# Mutating a minibinder against Killer suppression protein HigA

The target was Killer suppression protein HigA.

Target sequence: MDITFGTNRLEKLANDYRRCQKEMGQNRAMLYNKRLGDLRNAHTLEDVRHLPGHYHELTGDRKGQWACDLDQPYRLIFVPHQMPIPTDEDGKYIWLEITGVEVIEITDYHGK

Starting minibinder: ERYLEARKRSRDPDLPLEAPEVSRLWDQAFIEYVRRNGGNPFLVDAREAVAFVRRRVRERLAAQ

None of these binders was made or assayed; all structures and outcomes are computed predictions.

## Arginine 2 to serine

Changing arginine 2 to serine left the binder with weaker predicted binding. Arg2, in the loop at the binder's N-terminus, had no stable contact with the target, and the serine variant could not be placed reliably, so the contacts did not explain the loss. The starting design remained the baseline.

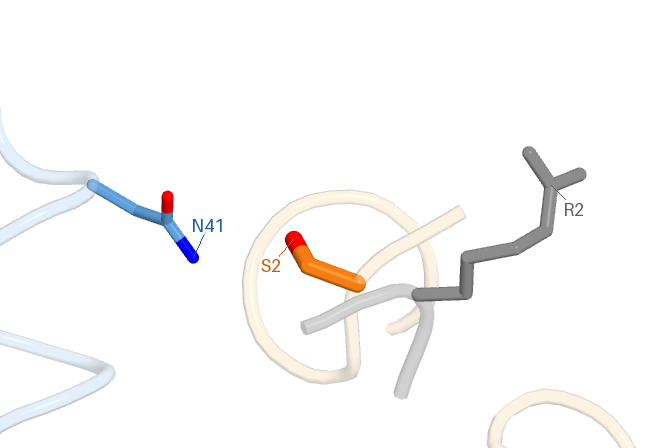
Arginine 2 (gray) to serine (orange), with the variant overlaid on the earlier pose and target Asn41 in blue. In every panel, a dashed line is a polar contact in that particular model; the text follows the consensus of the predictions, so the two can differ.

## Leucine 4 to phenylalanine and lysine 8 to arginine

With leucine 4 changed to phenylalanine and lysine 8 to arginine, predicted affinity stayed about level with the baseline. In the binder's first helix, Leu4 had rested against target Asn41, and Lys8 had hydrogen-bonded to that residue's backbone. Neither replacement held a lasting contact, and it was unclear why this cost so little. The pair was not kept.

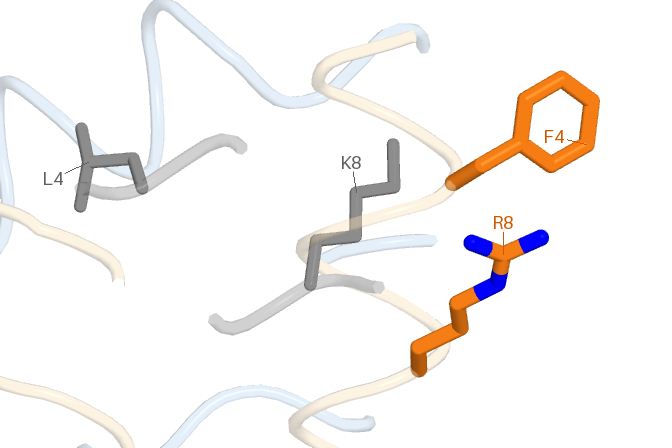
Leucine 4 to phenylalanine and lysine 8 to arginine, with the old binder overlaid on the new pose and no target residue near enough to show.

## Tyrosine 3 to phenylalanine

Tyrosine 3 to phenylalanine was worth a look, because it improved predicted binding. Tyr3, in the first helix, had leaned on target Lys34, whereas Phe3 had no consistent partner in this model. Removing the hydroxyl made the ring less polar, which might suit the hydrocarbon part of a lysine, but the contacts did not show such a benefit. This variant became the baseline.

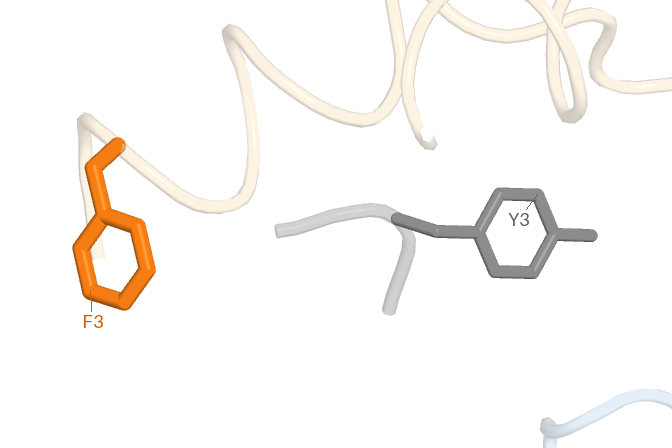
Tyrosine 3 to phenylalanine, with the old binder overlaid on the new pose and no target residue within drawing range.

## Glycine 39 to tyrosine

Swapping glycine 39 to tyrosine produced a far weaker binder in the prediction. Gly39 sat in the loop after the second helix, just grazing target Tyr17, Gln21, Gln26 and Met30. No dependable bound arrangement emerged for the variant. A large ring may not have fitted so close to the target, or the loop may have needed a backbone shape that glycine adopts easily. Gly39 stayed.

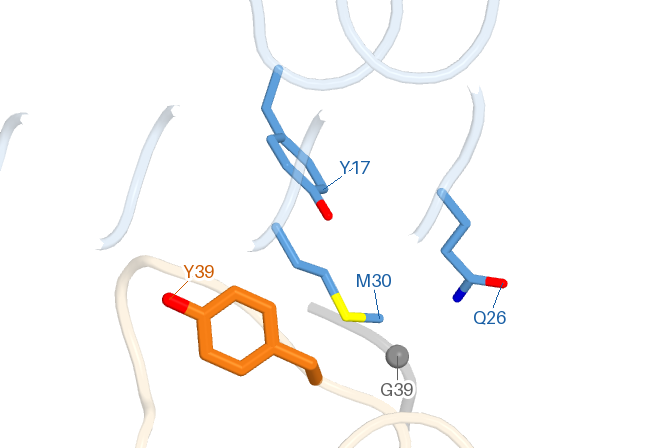
Glycine 39 to tyrosine, overlaid on the earlier pose beside target Tyr17, Gln26 and Met30.

## Phenylalanine 30 to isoleucine

The phenylalanine 30 to isoleucine variant's predicted affinity sank far below the baseline. Phe30, in the second helix, had lain against target Lys34, and with isoleucine the binder's placement became uncertain. A flat ring can cover a lysine's long carbon chain, and the shorter, branched isoleucine probably could not supply the same surface despite being hydrophobic. The mutation was dropped.

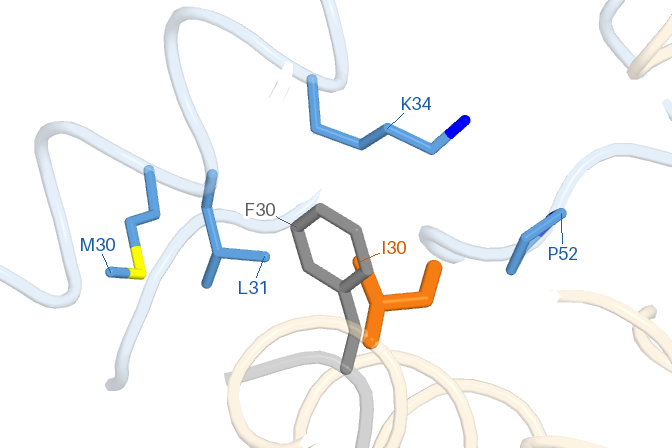
Phenylalanine 30 to isoleucine, with target Met30, Leu31, Lys34 and Pro52.

## Arginine 7 to glutamine and phenylalanine 42 to asparagine

Arginine 7 to glutamine with phenylalanine 42 to asparagine deserved attention, because the pair greatly improved predicted binding. In the first helix, Arg7 had lacked a stable partner, while Gln7 hydrogen-bonded to target Lys34 and touched target Pro52. In the loop, Phe42 had packed against target Tyr17 and Asn33, while Asn42 formed a hydrogen bond to that asparagine. Binder Phe3, Leu4 and Pro41 also gained packing against target Lys34, Asn41 and Met30, respectively.

Neutral amides plausibly suited these polar partners, and removing a positive charge near the target's Lys34 may have helped. Neither mutation could be credited alone, and both entered the baseline.

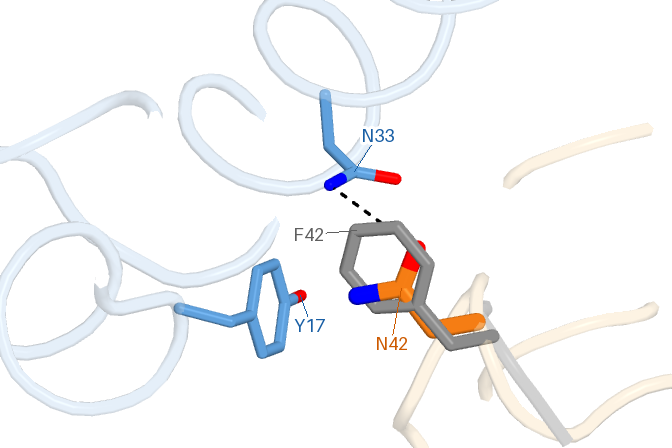
Phenylalanine 42 to asparagine, with target Tyr17 and Asn33.

## Phenylalanine 30 to tyrosine

With phenylalanine 30 switched to tyrosine, the binder ended up weaker in the model. Phe30 by now touched both Met30 and Lys34 of the target. Tyr30 kept only the lysine contact, and binder Trp26 lost its own packing against that lysine. Together with the isoleucine result, this suggested that the site preferred an aromatic ring without a polar tip. Phe30 was retained.

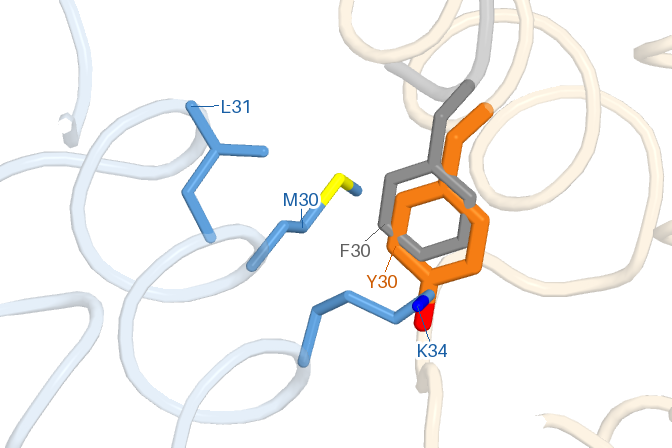
Phenylalanine 30 to tyrosine, with target Met30, Leu31 and Lys34.

## Arginine 2 to serine, revisited

On the current baseline, the arginine 2 to serine variant's predicted affinity rose. Both residues only brushed target Asn41, so the contacts offered no explanation. The same mutation had hurt the starting design, a reminder that a substitution's effect can depend on the rest of the sequence. Ser2 was carried forward.

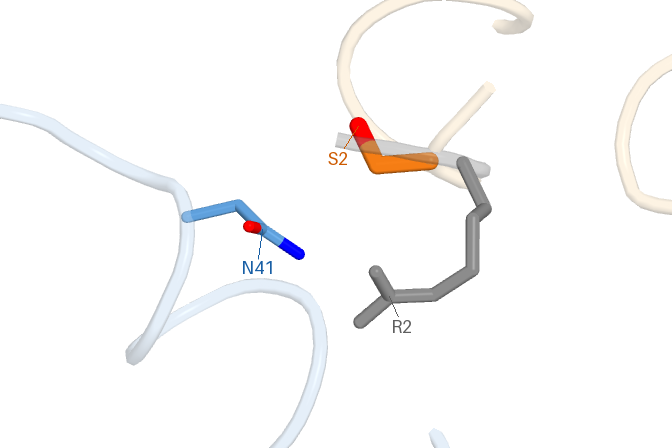
Arginine 2 to serine, beside target Asn41.

## Glutamine 7 to arginine and asparagine 42 to phenylalanine

Glutamine 7 to arginine with asparagine 42 to phenylalanine was worth a look, because it severely impaired predicted binding. Arg7 hydrogen-bonded to the backbone of target His50, giving up glutamine's contacts with target Lys34 and Pro52. Phe42 traded the hydrogen bond to target Asn33 for packing against it and target Tyr17.

Binder Ser2 gained a hydrogen bond to target Asn41, but binder Asn40 lost target Tyr17, and binder Pro41 lost target Met30 and Asn33. The bulky ring may have kept its loop neighbors from settling onto the target. This reversal supported the value of Gln7 and Asn42 as a pair, and both stayed.

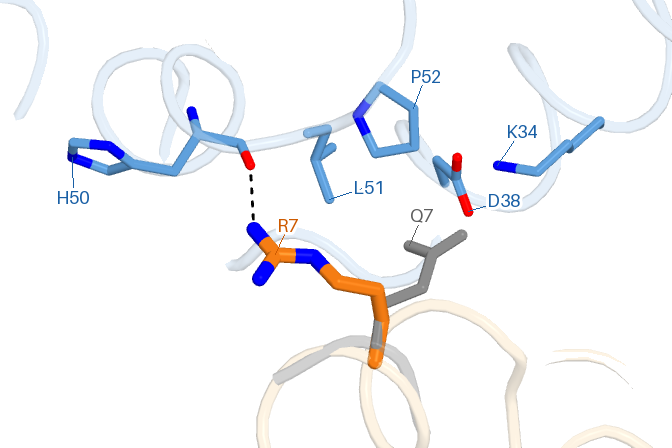
Glutamine 7 to arginine, with target Lys34, Asp38, His50, Leu51 and Pro52.

## Glutamine 7 to leucine and arginine 35 to leucine

Changing both glutamine 7 and arginine 35 to leucine gave a binder expected to bind more weakly. Leu7 still met target Pro52 but could not hydrogen-bond to target Lys34. In the second helix, Leu35 lay against target Gln26 and Met30, without arginine's hydrogen bonds to target Gln26 and Asn27.

Binder Leu17, Glu18 and Trp26 also lost interactions with target Leu51, His50 and Lys34, respectively. Hydrophobic contact apparently did not make up for the polar bonds, though each mutation's share was unknown. Neither was kept.

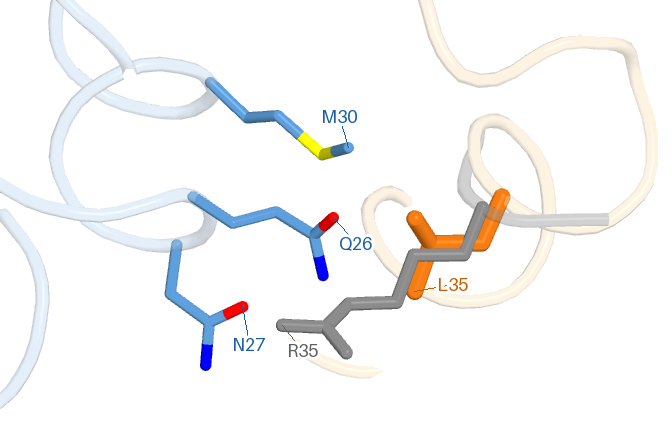
Binder arginine 35 to leucine, with target Gln26, Asn27 and Met30.

## Leucine 4 to methionine

The leucine 4 to methionine variant's computed affinity stayed close to the baseline. Leu4 nestled against target Asn41, Ala42 and Leu51, and the longer, more flexible methionine kept these partners while also reaching target Asp38. Leucine probably covered the useful part of this patch already, and it remained in place.

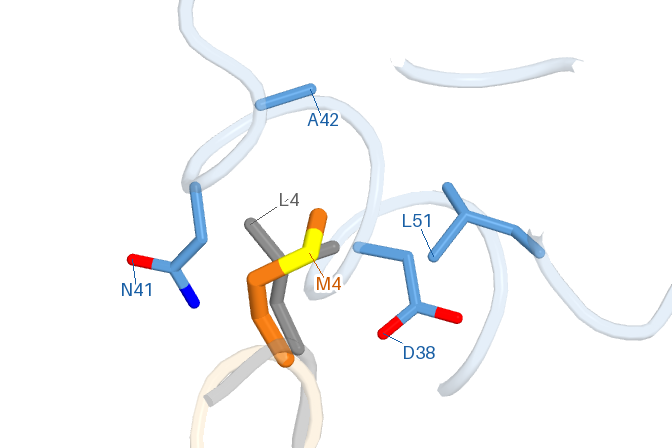
Leucine 4 to methionine, with target Asp38, Asn41, Ala42 and Leu51.

## Proline 20 to threonine

Proline 20 to threonine deserved attention, because it hardly moved predicted binding. Pro20, early in the second helix, rested on target His54, which threonine only skimmed. That contact seemed to contribute little, since loosening it carried no clear penalty. The baseline was unchanged.

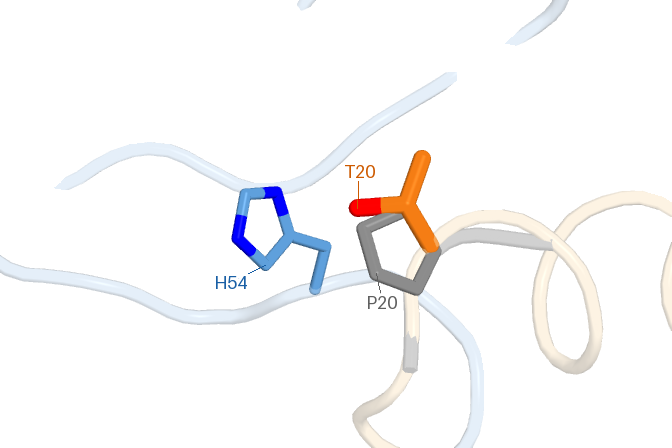
Proline 20 to threonine, beside target His54.

## Arginine 11 to tyrosine and isoleucine 31 to asparagine

Swapping arginine 11 to tyrosine and isoleucine 31 to asparagine left the binder far weaker by prediction. The loop residue Arg11 had touched target His50, while Tyr11 found no lasting partner. In the second helix, Ile31 had packed against target Asn27, Met30 and Leu31. Asn31 still met the methionine and leucine, and hydrogen-bonded to the backbone of target Asn27.

The backbone of binder Gly39 gained a hydrogen bond to target Tyr17, but binder Glu18 lost its hold on target His50, as did binder Trp26 on target Lys34. Burying an amide against hydrophobic side chains may have been costly, although the disruption around the histidine could also have been responsible. Both mutations were discarded.

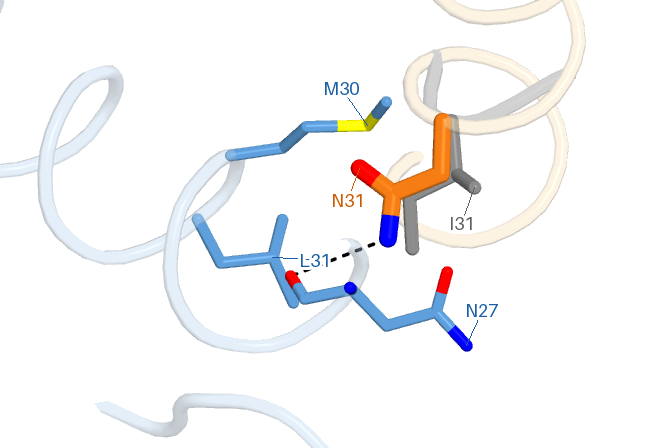
Isoleucine 31 to asparagine, with target Asn27, Met30 and Leu31.

## Arginine 35 to lysine

The arginine 35 to lysine variant's modelled affinity was about level with the baseline. Lys35 lost the hydrogen bond to target Gln26 but still packed against it, touched target Met30 and kept the bond to target Asn27. Unlike leucine, lysine offered a long, positively charged hydrogen-bond donor, which may have been enough here. The baseline kept arginine.

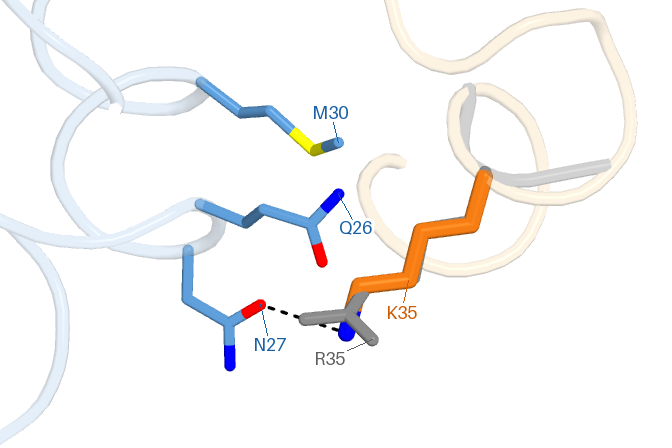
Binder arginine 35 to lysine, with target Gln26, Asn27 and Met30.

## Glutamine 28 to glutamate and phenylalanine 52 to tryptophan

Glutamine 28 to glutamate with phenylalanine 52 to tryptophan merited a look, because it strengthened predicted binding. Neither position, in the second and third helices respectively, engaged the target consistently before or after, and binder Leu17 lost its contact with target Leu51. The contacts therefore did not explain the gain, though an effect on overall charge or the binder's own fold was possible. Both mutations joined the baseline.

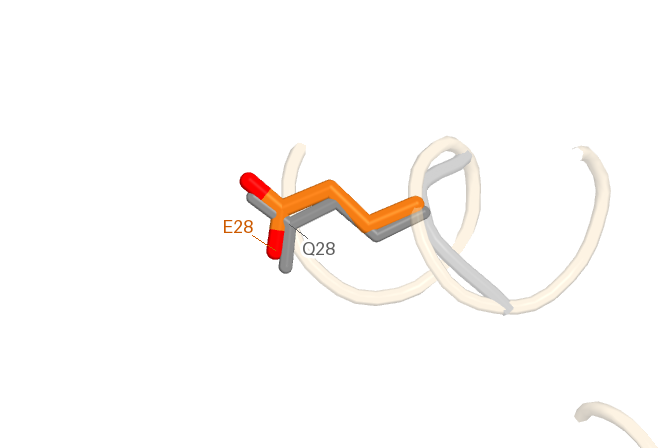
Glutamine 28 to glutamate, with no target residue close enough to appear.

## Phenylalanine 3 to methionine and aspartate 45 to serine

With phenylalanine 3 changed to methionine and aspartate 45 to serine, the variant was predicted to bind much like the baseline. Met3 lay against target Lys34 as the ring had, suggesting that either nonpolar side chain could serve. Loop position 45 had no regular target partner in either form.

Binder Gln7 gained a hydrogen bond to target Asp38 but lost target Leu51, while binder Phe30 and Asn40 lost target Met30 and Tyr17, respectively. The pair was not adopted.

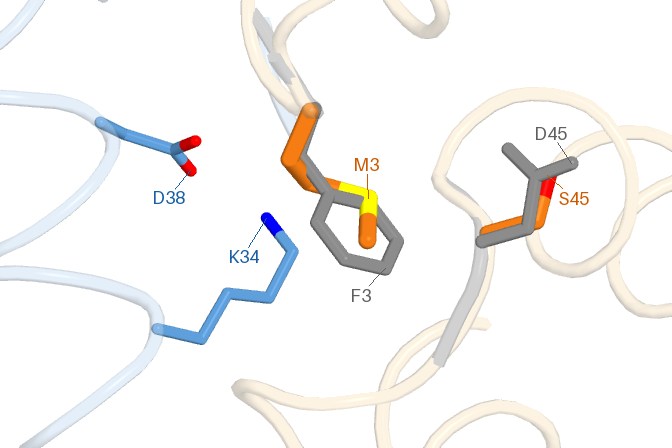
Phenylalanine 3 to methionine and aspartate 45 to serine, with target Lys34 and Asp38.

## Leucine 4 to phenylalanine and asparagine 42 to serine

For the variant combining leucine 4 to phenylalanine and asparagine 42 to serine, predicted affinity held near the baseline. Phe4 kept leucine's partners, added target Asp38 and Asp47, and made a backbone hydrogen bond to target Asp38. Ser42 preserved the hydrogen bond to target Asn33, consistent with a small polar residue sufficing there.

Binder Gln7 and the Gly39 backbone gained hydrogen bonds to target Asp38 and Tyr17, respectively. However, binder Lys8 lost its salt bridge to target Asp47, and binder Trp26 came away from target Lys34. Gains and losses may have cancelled, and the baseline stood.

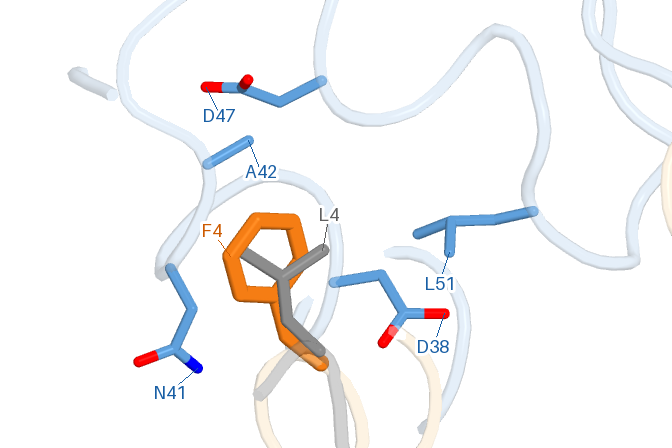
Leucine 4 to phenylalanine, with target Asp38, Asn41, Ala42, Asp47 and Leu51.

## The resulting design

The best design carried arginine 2 to serine, tyrosine 3 to phenylalanine, arginine 7 to glutamine, glutamine 28 to glutamate, phenylalanine 42 to asparagine and phenylalanine 52 to tryptophan. Its predicted binding was far better than the starting design's, and its interface was modelled with confidence.

Final sequence: ESFLEAQKRSRDPDLPLEAPEVSRLWDEAFIEYVRRNGGNPNLVDAREAVAWVRRRVRERLAAQ

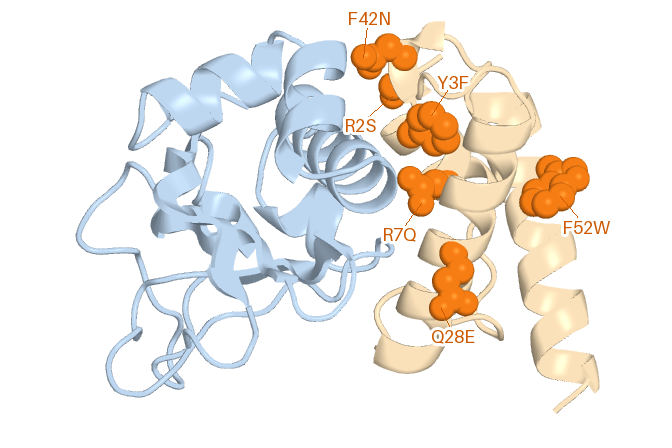
The whole final complex, with the target in pale blue, the binder in pale orange and the side chains that differ from the start as orange spheres.

## What HigA wanted from a binder

The predictions favored a nonpolar face on the binder's second helix, where Trp26, Phe30, Ile31 and Val34 together covered target Met30, Leu31, Lys34 and Pro52. Position 30 did best with phenylalanine. Polar contacts accompanied this face: binder Asp27, never varied, formed a salt bridge with target Arg35, and either arginine or lysine at binder position 35 hydrogen-bonded to target Asn27.

On either side, the models preferred neutral hydrogen-bonding residues, with binder Gln7 reaching target Lys34 and a small polar side chain at position 42 meeting target Asn33. Binder positions 3 and 4 accepted more than one nonpolar residue, with no evident reward for extra bulk at 4. Ser2 helped only in the later background, and Glu28 and Trp52 helped as a pair, for reasons the contacts did not reveal.

The predictions argued against a bulky replacement for binder Gly39 and against isoleucine or tyrosine at 30. They also disfavored the binder combinations Arg7 with Phe42, Leu7 with Leu35, and Tyr11 with Asn31. An added contact alone was not a dependable sign of better predicted binding.